Substitutions in a minibinder designed against Burkholderiaceae multiubiquitin

The target is multiubiquitin from Burkholderiaceae, possibly a single domain of it.

Target sequence: MPIFYQKEDSRQVHTLDVPEYVTLVEIVRSVSGGVEVDLKVFEEDGDVVLTEEMLVEILRSKPHPKLHFHSHHELKVTVHFNGREITRTAPPAMTIHRLKQWADDRFGIDAAHAPEHVLQLSGTTERPAGSTHLGTLTPKHQHHVSFDLVPNERFQG

Starting binder sequence: SKAEYERTKAQFLELVYLIRLKIYNGQPVPQAMIEELERLAYLLRGNEALRQLFEHVMKEIRAAQ

Predicted structure:
């Protein structure tokens, strides 16, 4: 069955065809090219490291699951908006879309005004797509990522 | 204990990997490995996900012989 995945420090979306009842050991070794590494596996937007039991259920219940492979189980995420700053821990499989929803809520931006803003990587002009896993945006050995919530210029008339 | 259960689970999963590797390489699966897999599966019998995995691996072993 096909699965999709992303991993640490790379935005490329990969596909992998796995056998029925694949184990975590098998899938990690396939992703790592046969090298024994301690990678943690997450479902996209999942809050916890997968267990064998969770993997079985995901593969049984979803036709095209998307996973994330990461060396650490969480990141520290900072979002800046209009001179204010909020910080949280996040699993590396959290998407930009989910982070944006959290930031909008915390800054009091209602649904009608949410499209007026977009997340931009701090210190850059890069605006990652909503499906991007946060863990893809952290350089190797970094466990923190920072964003600015900025005006979405594409909505100006 | 919880620690002993997790060690047994890890042993079972590693053994599944090694058995499947032998099957993939066209190598016979030694009877001792099959017996150890069965022993570990019995110790883990309350875990429905691992029971399903065990039954599937046993089918793979039989098909390879």
């Amino acid at each position: 069955m096909p699965i999709f995945y992303q991993k640490e420090d790379s935005r490329q979306v990969h596909t992998l065809d796995v056998p029925e009842y694949v184990t975590l050991v098998e899938i990690v070794r396939s992703v790592s090219g046969g090298v024994e590494v301690d990678l943690k596996v997450f479902e996209e937007d999942g809050d916890v490291v997968l267990t064998e039991e969770m993997l079985v259920e995901i593969l049984r219940s979803k036709p095209h699951p998307k996973l994330h492979f990461h060396s650490h189980h969480e990141l520290k995420v900072t979002v800046h908006f209009n001179g204010r700053e909020i910080t949280r821990t996040a699993p590396p499989a959290m998407t930009i879309h989910r982070l944006k929803q959290w930031a909008d809520d915390r800054f009091g931006i209602d649904a009608a005004h949410a499209p007026e803003h977009v997340l931009q990587l701090s210190g850059t002009t890069e605006r990652p797509a909503g499906s991007t896993h946060l863990g893809t945006l952290t350089p190797k050995h970094q466990h923190h990522v920072s964003f600015d919530l900025v005006p979405n210029e594409r909505f100006q008339g | 204990s919880k620690a002993e259960y997790e060690r047994t689970k890890a042993q079972f999963l590693e053994l599944v990997y090694l058995i499947r590797l032998k099957i993939y390489n066209g190598q016979p699966v030694p009877q001792a490995m099959i017996e150890e897999l069965e022993r570990l599966a019995y110790l883990l019998r309350g875990n429905e996900a691992l029971r399903q995995l065990f039954e599937h691996v046993m089918k793979e072993i039989r098909a390879a012989q």

The structures and binding effects described here, however plausible, are computed rather than measured.

The predicted affinity conferred by L53S trails that of the starting binder, which remains the working design. Leu53, in helix 3 of the binder, rests against target Thr23, whereas the serine mutant cannot be placed reliably on the target. A small polar side chain probably supplies too little nonpolar surface to cover the threonine.

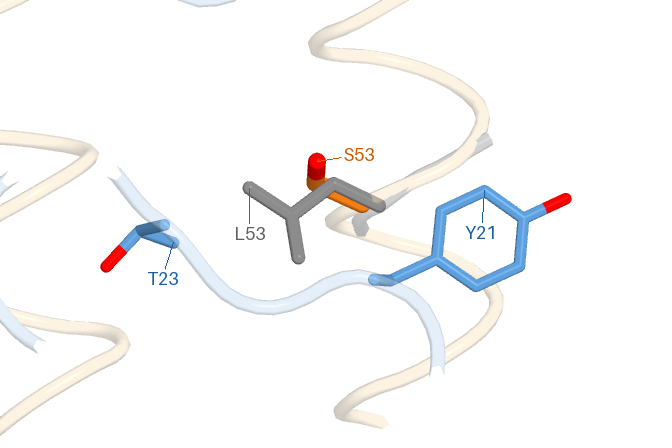
L53S is overlaid on the earlier pose near target Tyr21 and Thr23, with the old side chain gray, the new one orange and target residues blue. Dashes in these pictures mark polar contacts in a single prediction; the text counts only contacts that most of the models share.

Together, L13V and L50M appear beneficial to predicted binding. In binder helix 1, Val13 keeps the leucine's contact with target Glu52 and adds Thr23, while Met50 in helix 3 lies against Glu52, which Leu50 only grazed. Binder Lys9 shifts its packing from target Glu52 to Glu53, and binder Leu53 now reaches target Tyr21. The compact valine and flexible methionine may let the helices seat more closely, but neither can be credited alone. Both enter the working design.

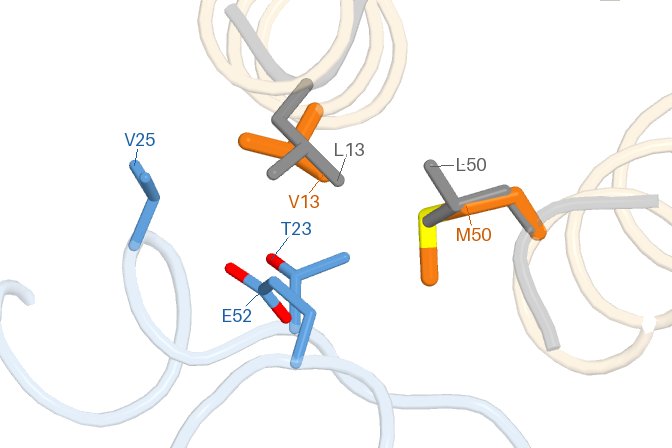
L13V and L50M are shown with target Thr23, Val25 and Glu52.

After V13H and Y17K, modelled binding deteriorates sharply. In the working design, these helix 1 positions cover adjoining parts of the target: Val13 meets Thr23 and Glu52, and Tyr17 spans Val25, Glu26 and Arg29. The mutant has no dependable bound arrangement. Crowding by histidine or loss of the aromatic ring could be responsible, and the pair is discarded.

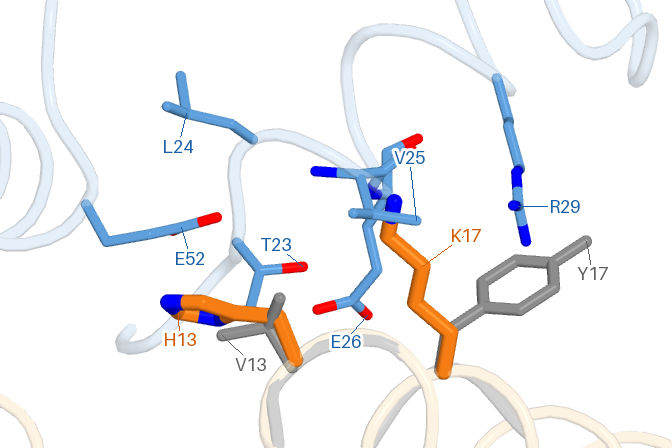
V13H and Y17K are overlaid on the earlier pose near target Thr23, Val25, Glu26, Arg29 and Glu52.

Mutant E14L is predicted to behave as a severely compromised binder. Glu14 in binder helix 1 forms a salt bridge with target Arg29, and with leucine in its place the binding geometry becomes uncertain. Leucine cannot pair with a positive charge, which suggests that the bridge helps hold this helix in position.

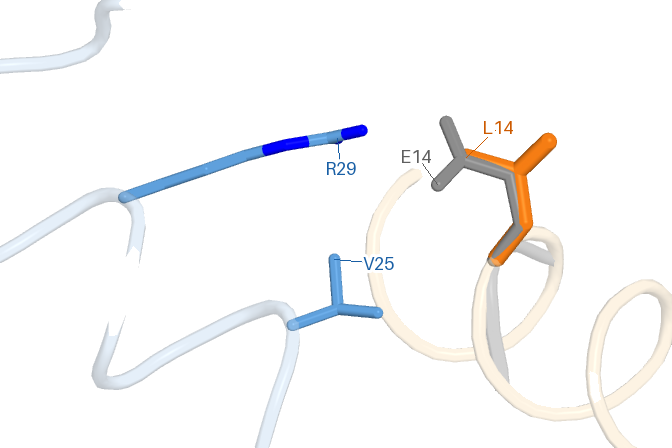
E14L is overlaid on the earlier pose beside target Val25 and Arg29.

The computed affinity of the A49W mutant, set against the working design, comes out behind. Ala49 in binder helix 3 fits against target Glu53 and Val56. Tryptophan keeps Val56 and reaches Tyr21 and Glu52, and binder Val13 gains target Val25. However, target Glu53 loses its packing with position 49 and with binder Lys9 and Asn47. The large ring seems to disturb more than its new contacts repay.

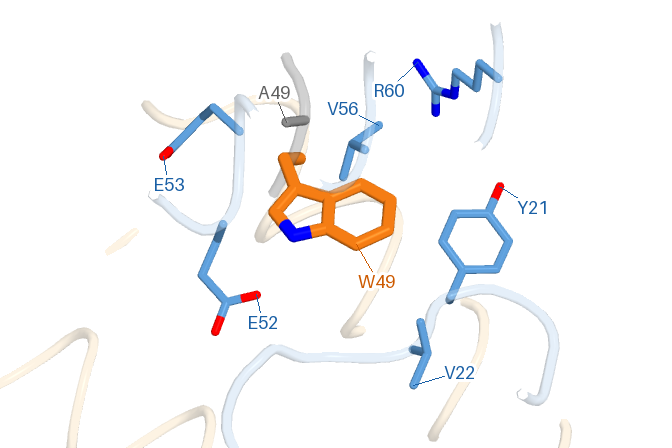
A49W is shown with target Tyr21, Glu52, Glu53 and Val56.

The expected affinity conferred by A49E falls far below that of the working design. Where the binder's alanine sat against target Glu53 and Val56, glutamate yields no credible complex. It would bring a negative charge close to target Glu52 and Glu53, so repulsion is a likely cause, perhaps compounded by its greater size.

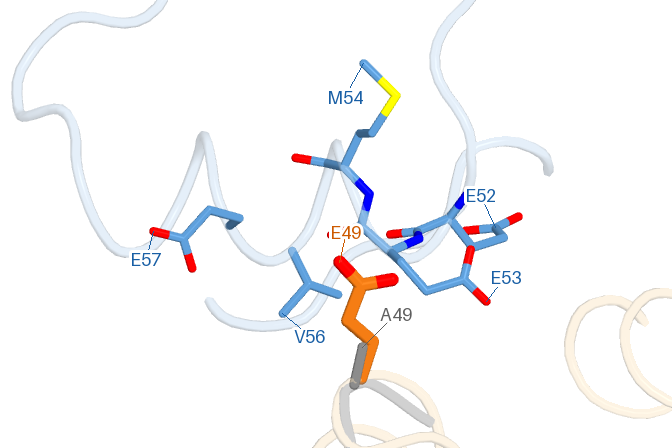
A49E is overlaid on the earlier pose near target Glu52, Glu53, Val56 and Glu57.

L18Q appears favorable to modelled binding and is carried forward. Leu18 in binder helix 1 has no persistent contact with the target, and glutamine only brushes target Arg29. A polar amide may suit the edge of the interface better than a hydrophobic group, but so marginal a contact does not explain the gain.

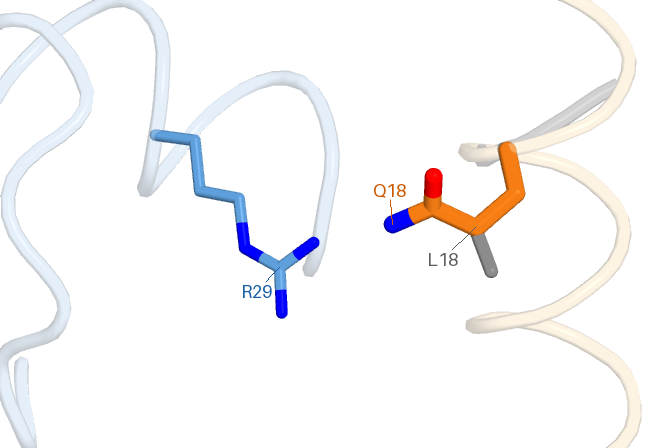
L18Q is shown beside target Arg29.

With V16H, predicted binding weakens greatly. Val16 in binder helix 1 makes only glancing contact with target Thr23 and Glu26, yet the histidine mutant finds no well-defined position on the target. The space between the chains may accept valine but not an imidazole ring, so a lightly engaged residue is not necessarily free to change.

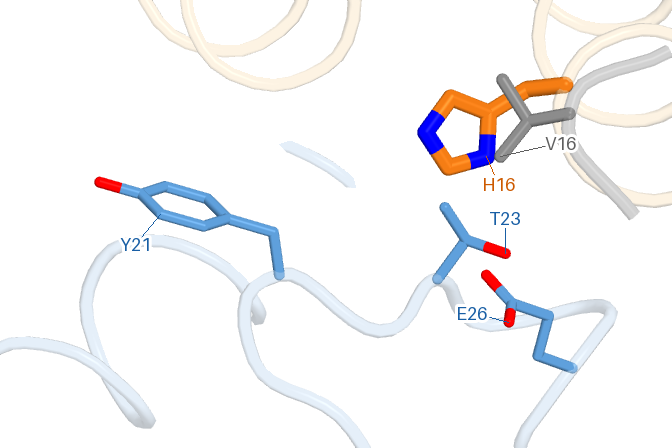
V16H is shown with target Tyr21, Thr23 and Glu26.

Mutant A49F is modelled as a much poorer binder than the working design. Phenylalanine retains the alanine's contacts with target Glu53 and Val56 and adds Tyr21 and Glu52. Meanwhile, binder Lys9 loses both its packing and its salt bridge with target Glu53, and binder Val13 parts from target Glu52. Bulk again seems to disrupt neighboring interactions. The broken bridge may explain why phenylalanine fares worse than the larger tryptophan, which preserves it.

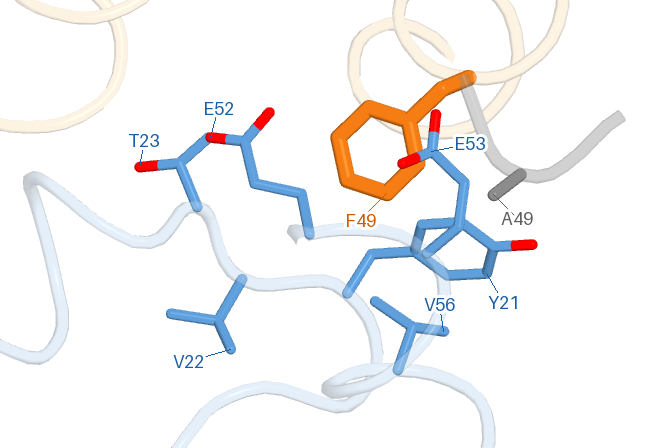
A49F is shown with target Tyr21, Glu52, Glu53 and Val56.

The predicted affinity of the mutant carrying Y17D and L53H comes out far behind that of the working design. Binder Tyr17 had covered target Val25, Glu26 and Arg29, and binder Leu53 had met Tyr21 and Thr23; no trustworthy placement remains. Aspartate could repel target Glu26, and histidine makes a nonpolar contact more polar, but their effects cannot be separated.

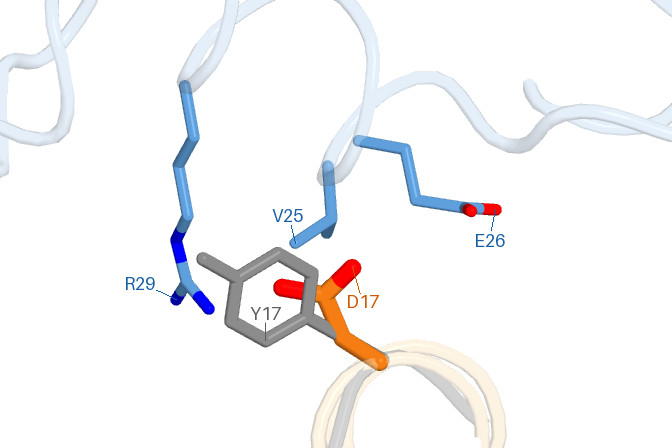
Y17D is overlaid on the earlier pose near target Val25, Glu26 and Arg29.

The computed affinity conferred by Y17Q trails that of the working design by a wide margin. Glutamine still touches target Glu26 but gives up the tyrosine's contacts with Val25 and Arg29. Elsewhere in the binder, Glu14 loses its salt bridge to target Arg29, Arg20 its packing against Glu26, and Leu53 its contact with Thr23. The broad, rigid tyrosine ring therefore seems to steady both contacting helices in a way that a flexible amide cannot.

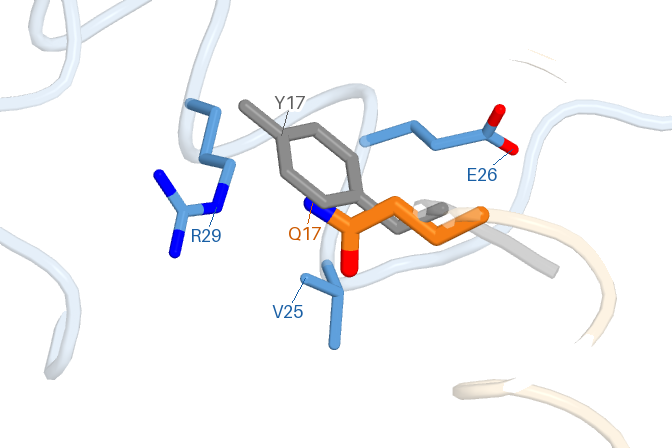
Y17Q is shown with target Val25, Glu26 and Arg29.

H56I appears detrimental to predicted binding. His56 in binder helix 3 lies against target Tyr21, and isoleucine keeps that contact while also touching Glu20. The contacts thus do not account for the decline, although a flat, polar ring may be the better partner for this aromatic and acidic patch. Histidine is retained.

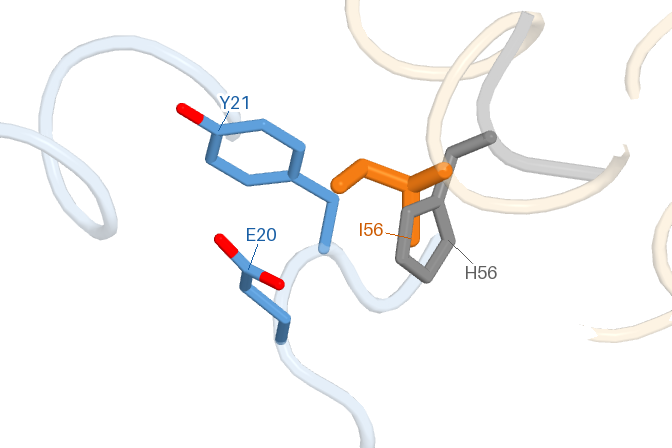
H56I is shown with target Glu20 and Tyr21.

Following Q52I and L53Y, computed binding deteriorates markedly. In binder helix 3, Gln52 and Leu53 both contact target Tyr21, with the leucine also covering Thr23, but the mutant's orientation on the target is unresolved. Tyrosine may be too large for position 53, or isoleucine may be a poor replacement for the polar glutamine. Neither substitution is kept.

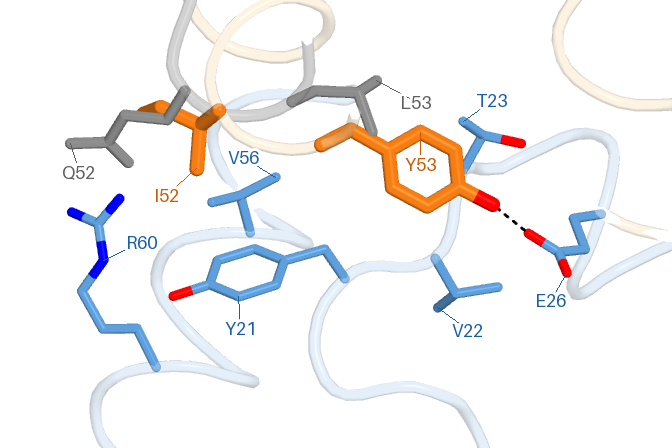
Q52I and L53Y are shown with target Tyr21, Thr23, Val56 and Arg60.

Mutant Y17N is expected to be a greatly impaired binder. Unlike the tyrosine lying across target Val25, Glu26 and Arg29, asparagine makes no lasting contact, and the binder shifts on the target. As with glutamine, the salt bridge from binder Glu14 to target Arg29 disappears, along with the packing of binder Arg20 on target Glu26 and of binder Leu53 on target Thr23. The recurrence supports an anchoring role for the ring.

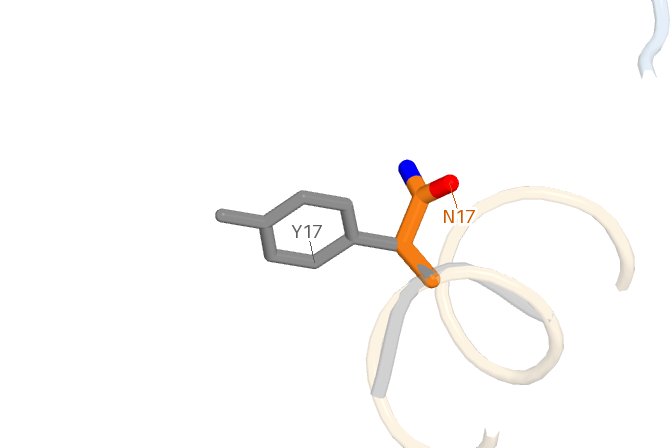
Y17N is shown with the old binder laid onto the new pose and no target residue near enough to draw.

The modelled affinity of the mutant combining M50N and Q52M ends up far below that of the working design. These helix 3 residues of the binder had rested on target Glu52 and Tyr21, respectively, and their replacement leaves no convincing bound structure. Asparagine may lack the reach of methionine at position 50, while methionine removes an amide at position 52. Either change could dominate.

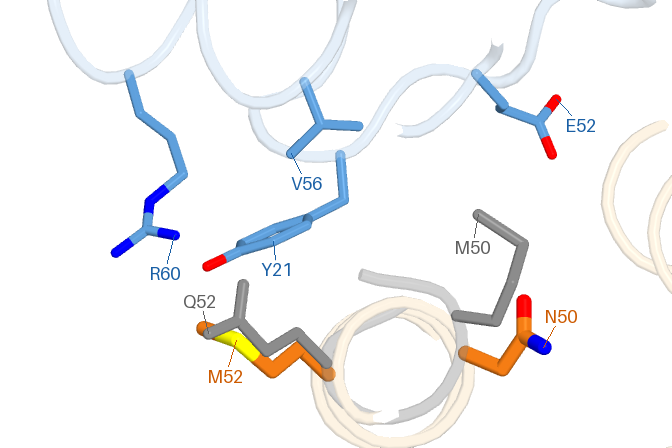
M50N and Q52M are shown with target Tyr21, Glu52, Val56 and Arg60.

The affinity predicted for R20Y with Q52F falls far short of that of the working design. Arg20 in binder helix 1 donates a hydrogen bond to the backbone of target Tyr21 and both packs and forms a salt bridge with Glu26, while binder Gln52 leans on Tyr21. With aromatic residues at both positions, the complex cannot be modelled with confidence. Loss of the arginine's charge is a plausible cause, though this pair does not isolate it.

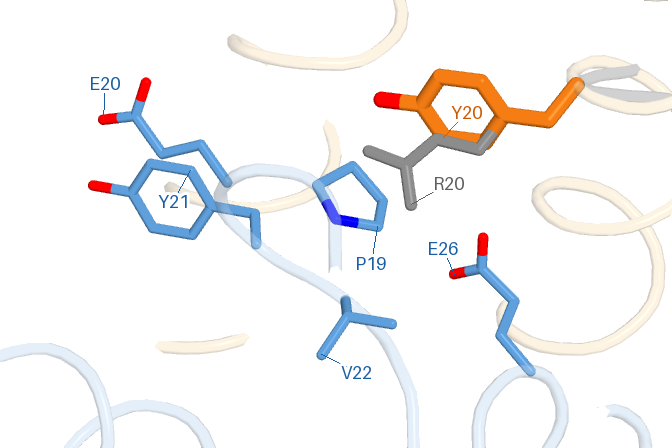
R20Y is overlaid on the earlier pose near target Pro19, Glu20, Tyr21 and Glu26.

R20M on its own appears highly detrimental to computed binding. The binder's arginine had linked the backbone of target Tyr21 with the Glu26 side chain, and the methionine mutant has no reliable binding mode. Methionine is also long and flexible but lacks charge and side-chain hydrogen-bond donors, implying that this site depends on the guanidinium group.

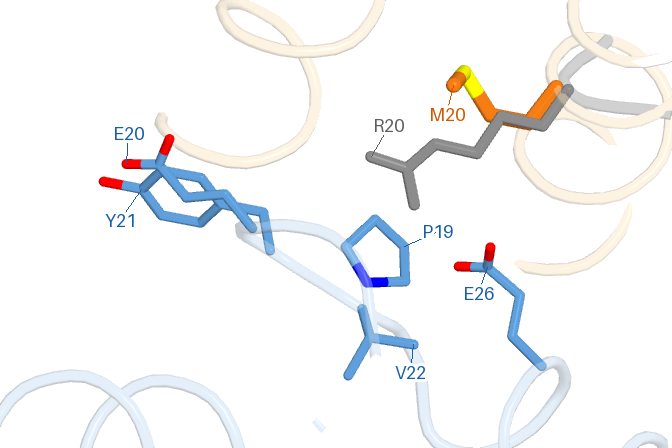
R20M is overlaid on the earlier pose near target Pro19, Glu20, Tyr21 and Glu26.

After L53I, predicted binding improves, and the substitution joins the working design. Ile53 in binder helix 3 preserves the leucine's contacts with target Tyr21 and Thr23 and adds Val56. Moving the branch closer to the backbone keeps size and hydrophobicity nearly constant, so the gain probably reflects a better match in shape.

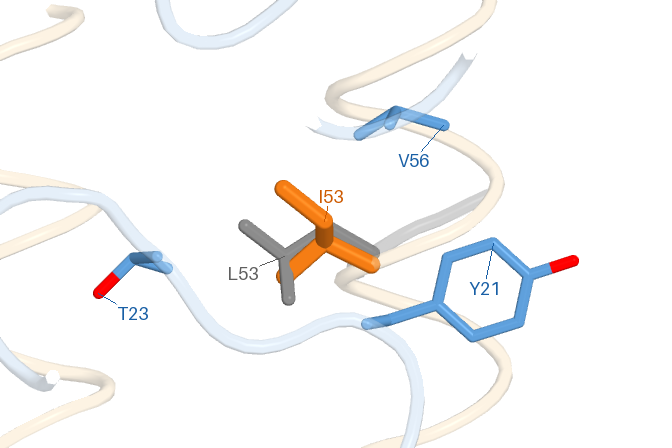
L53I is shown with target Tyr21, Thr23 and Val56.

Mutant V13A is predicted to behave as a weaker binder than the working design. Binder Val13 at this stage touches target Thr23, Val25 and Glu52. Alanine keeps Thr23 and Val25 but loses Glu52, while binder Val16 settles against target Thr23. A methyl group appears too short to span the site, and valine is retained.

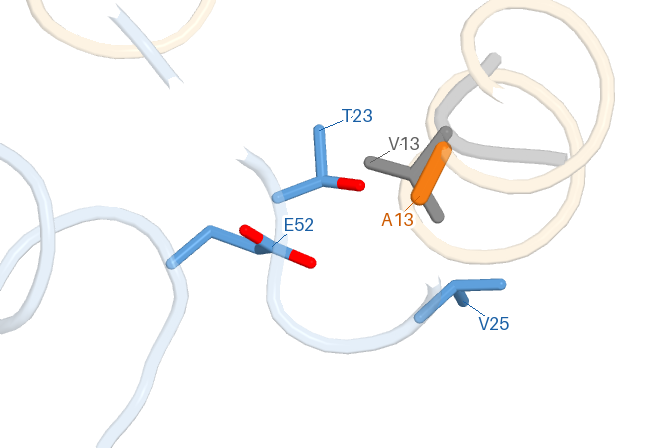
V13A is shown with target Thr23, Val25 and Glu52.

The best design of the series carries L13V, L18Q, L50M and L53I. Its predicted binding is far better than that of the starting binder, and its interface is modelled with confidence.

Final binder sequence: SKAEYERTKAQFVELVYQIRLKIYNGQPVPQAMIEELERLAYLLRGNEAMRQIFEHVMKEIRAAQ

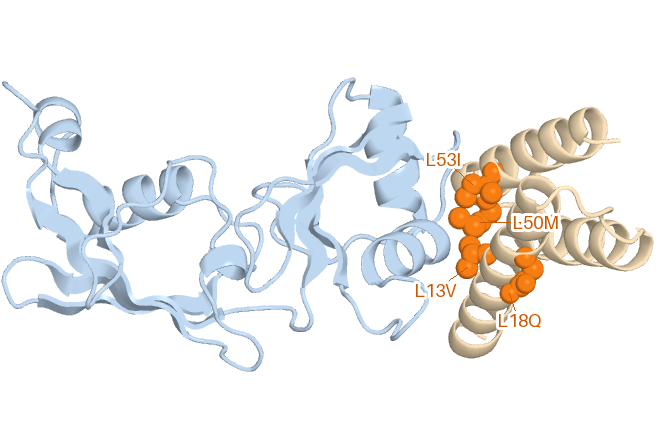
The final complex is shown with the target pale blue, the binder pale orange and the side chains that differ from the start as orange spheres.

The predictions favor a binder that covers the target's Tyr21, Thr23, Val25 and Val56 with closely fitted side chains and pairs the surrounding charges. On binder helix 1, this means an aromatic Tyr17 across target Val25, Glu26 and Arg29, and a compact Val13 between target Thr23, Val25 and Glu52. Binder Arg20 supplies a positive charge for target Glu26 and hydrogen bonds to the backbone of Glu20 and Tyr21, while binder Glu14 and Lys9 pair with target Arg29 and Glu53, respectively. Glutamine is preferred to leucine at the peripheral position 18, and the binder's loop residue Asn47, which is not varied, hydrogen-bonds to target Glu53.

On binder helix 3, the predictions favor a small Ala49 against target Glu53 and Val56, a branched, nonpolar Ile53 among target Tyr21, Thr23 and Val56, and His56 beside target Glu20 and Tyr21. Binder Met50 and Gln52 also contact the target, though they are changed only alongside other residues. The changes to avoid in the binder are removing the ring at position 17, neutralizing position 14 or 20, placing bulk or negative charge at 49, introducing histidine at 16 or isoleucine at 56, and shrinking 13 to alanine or 53 to serine.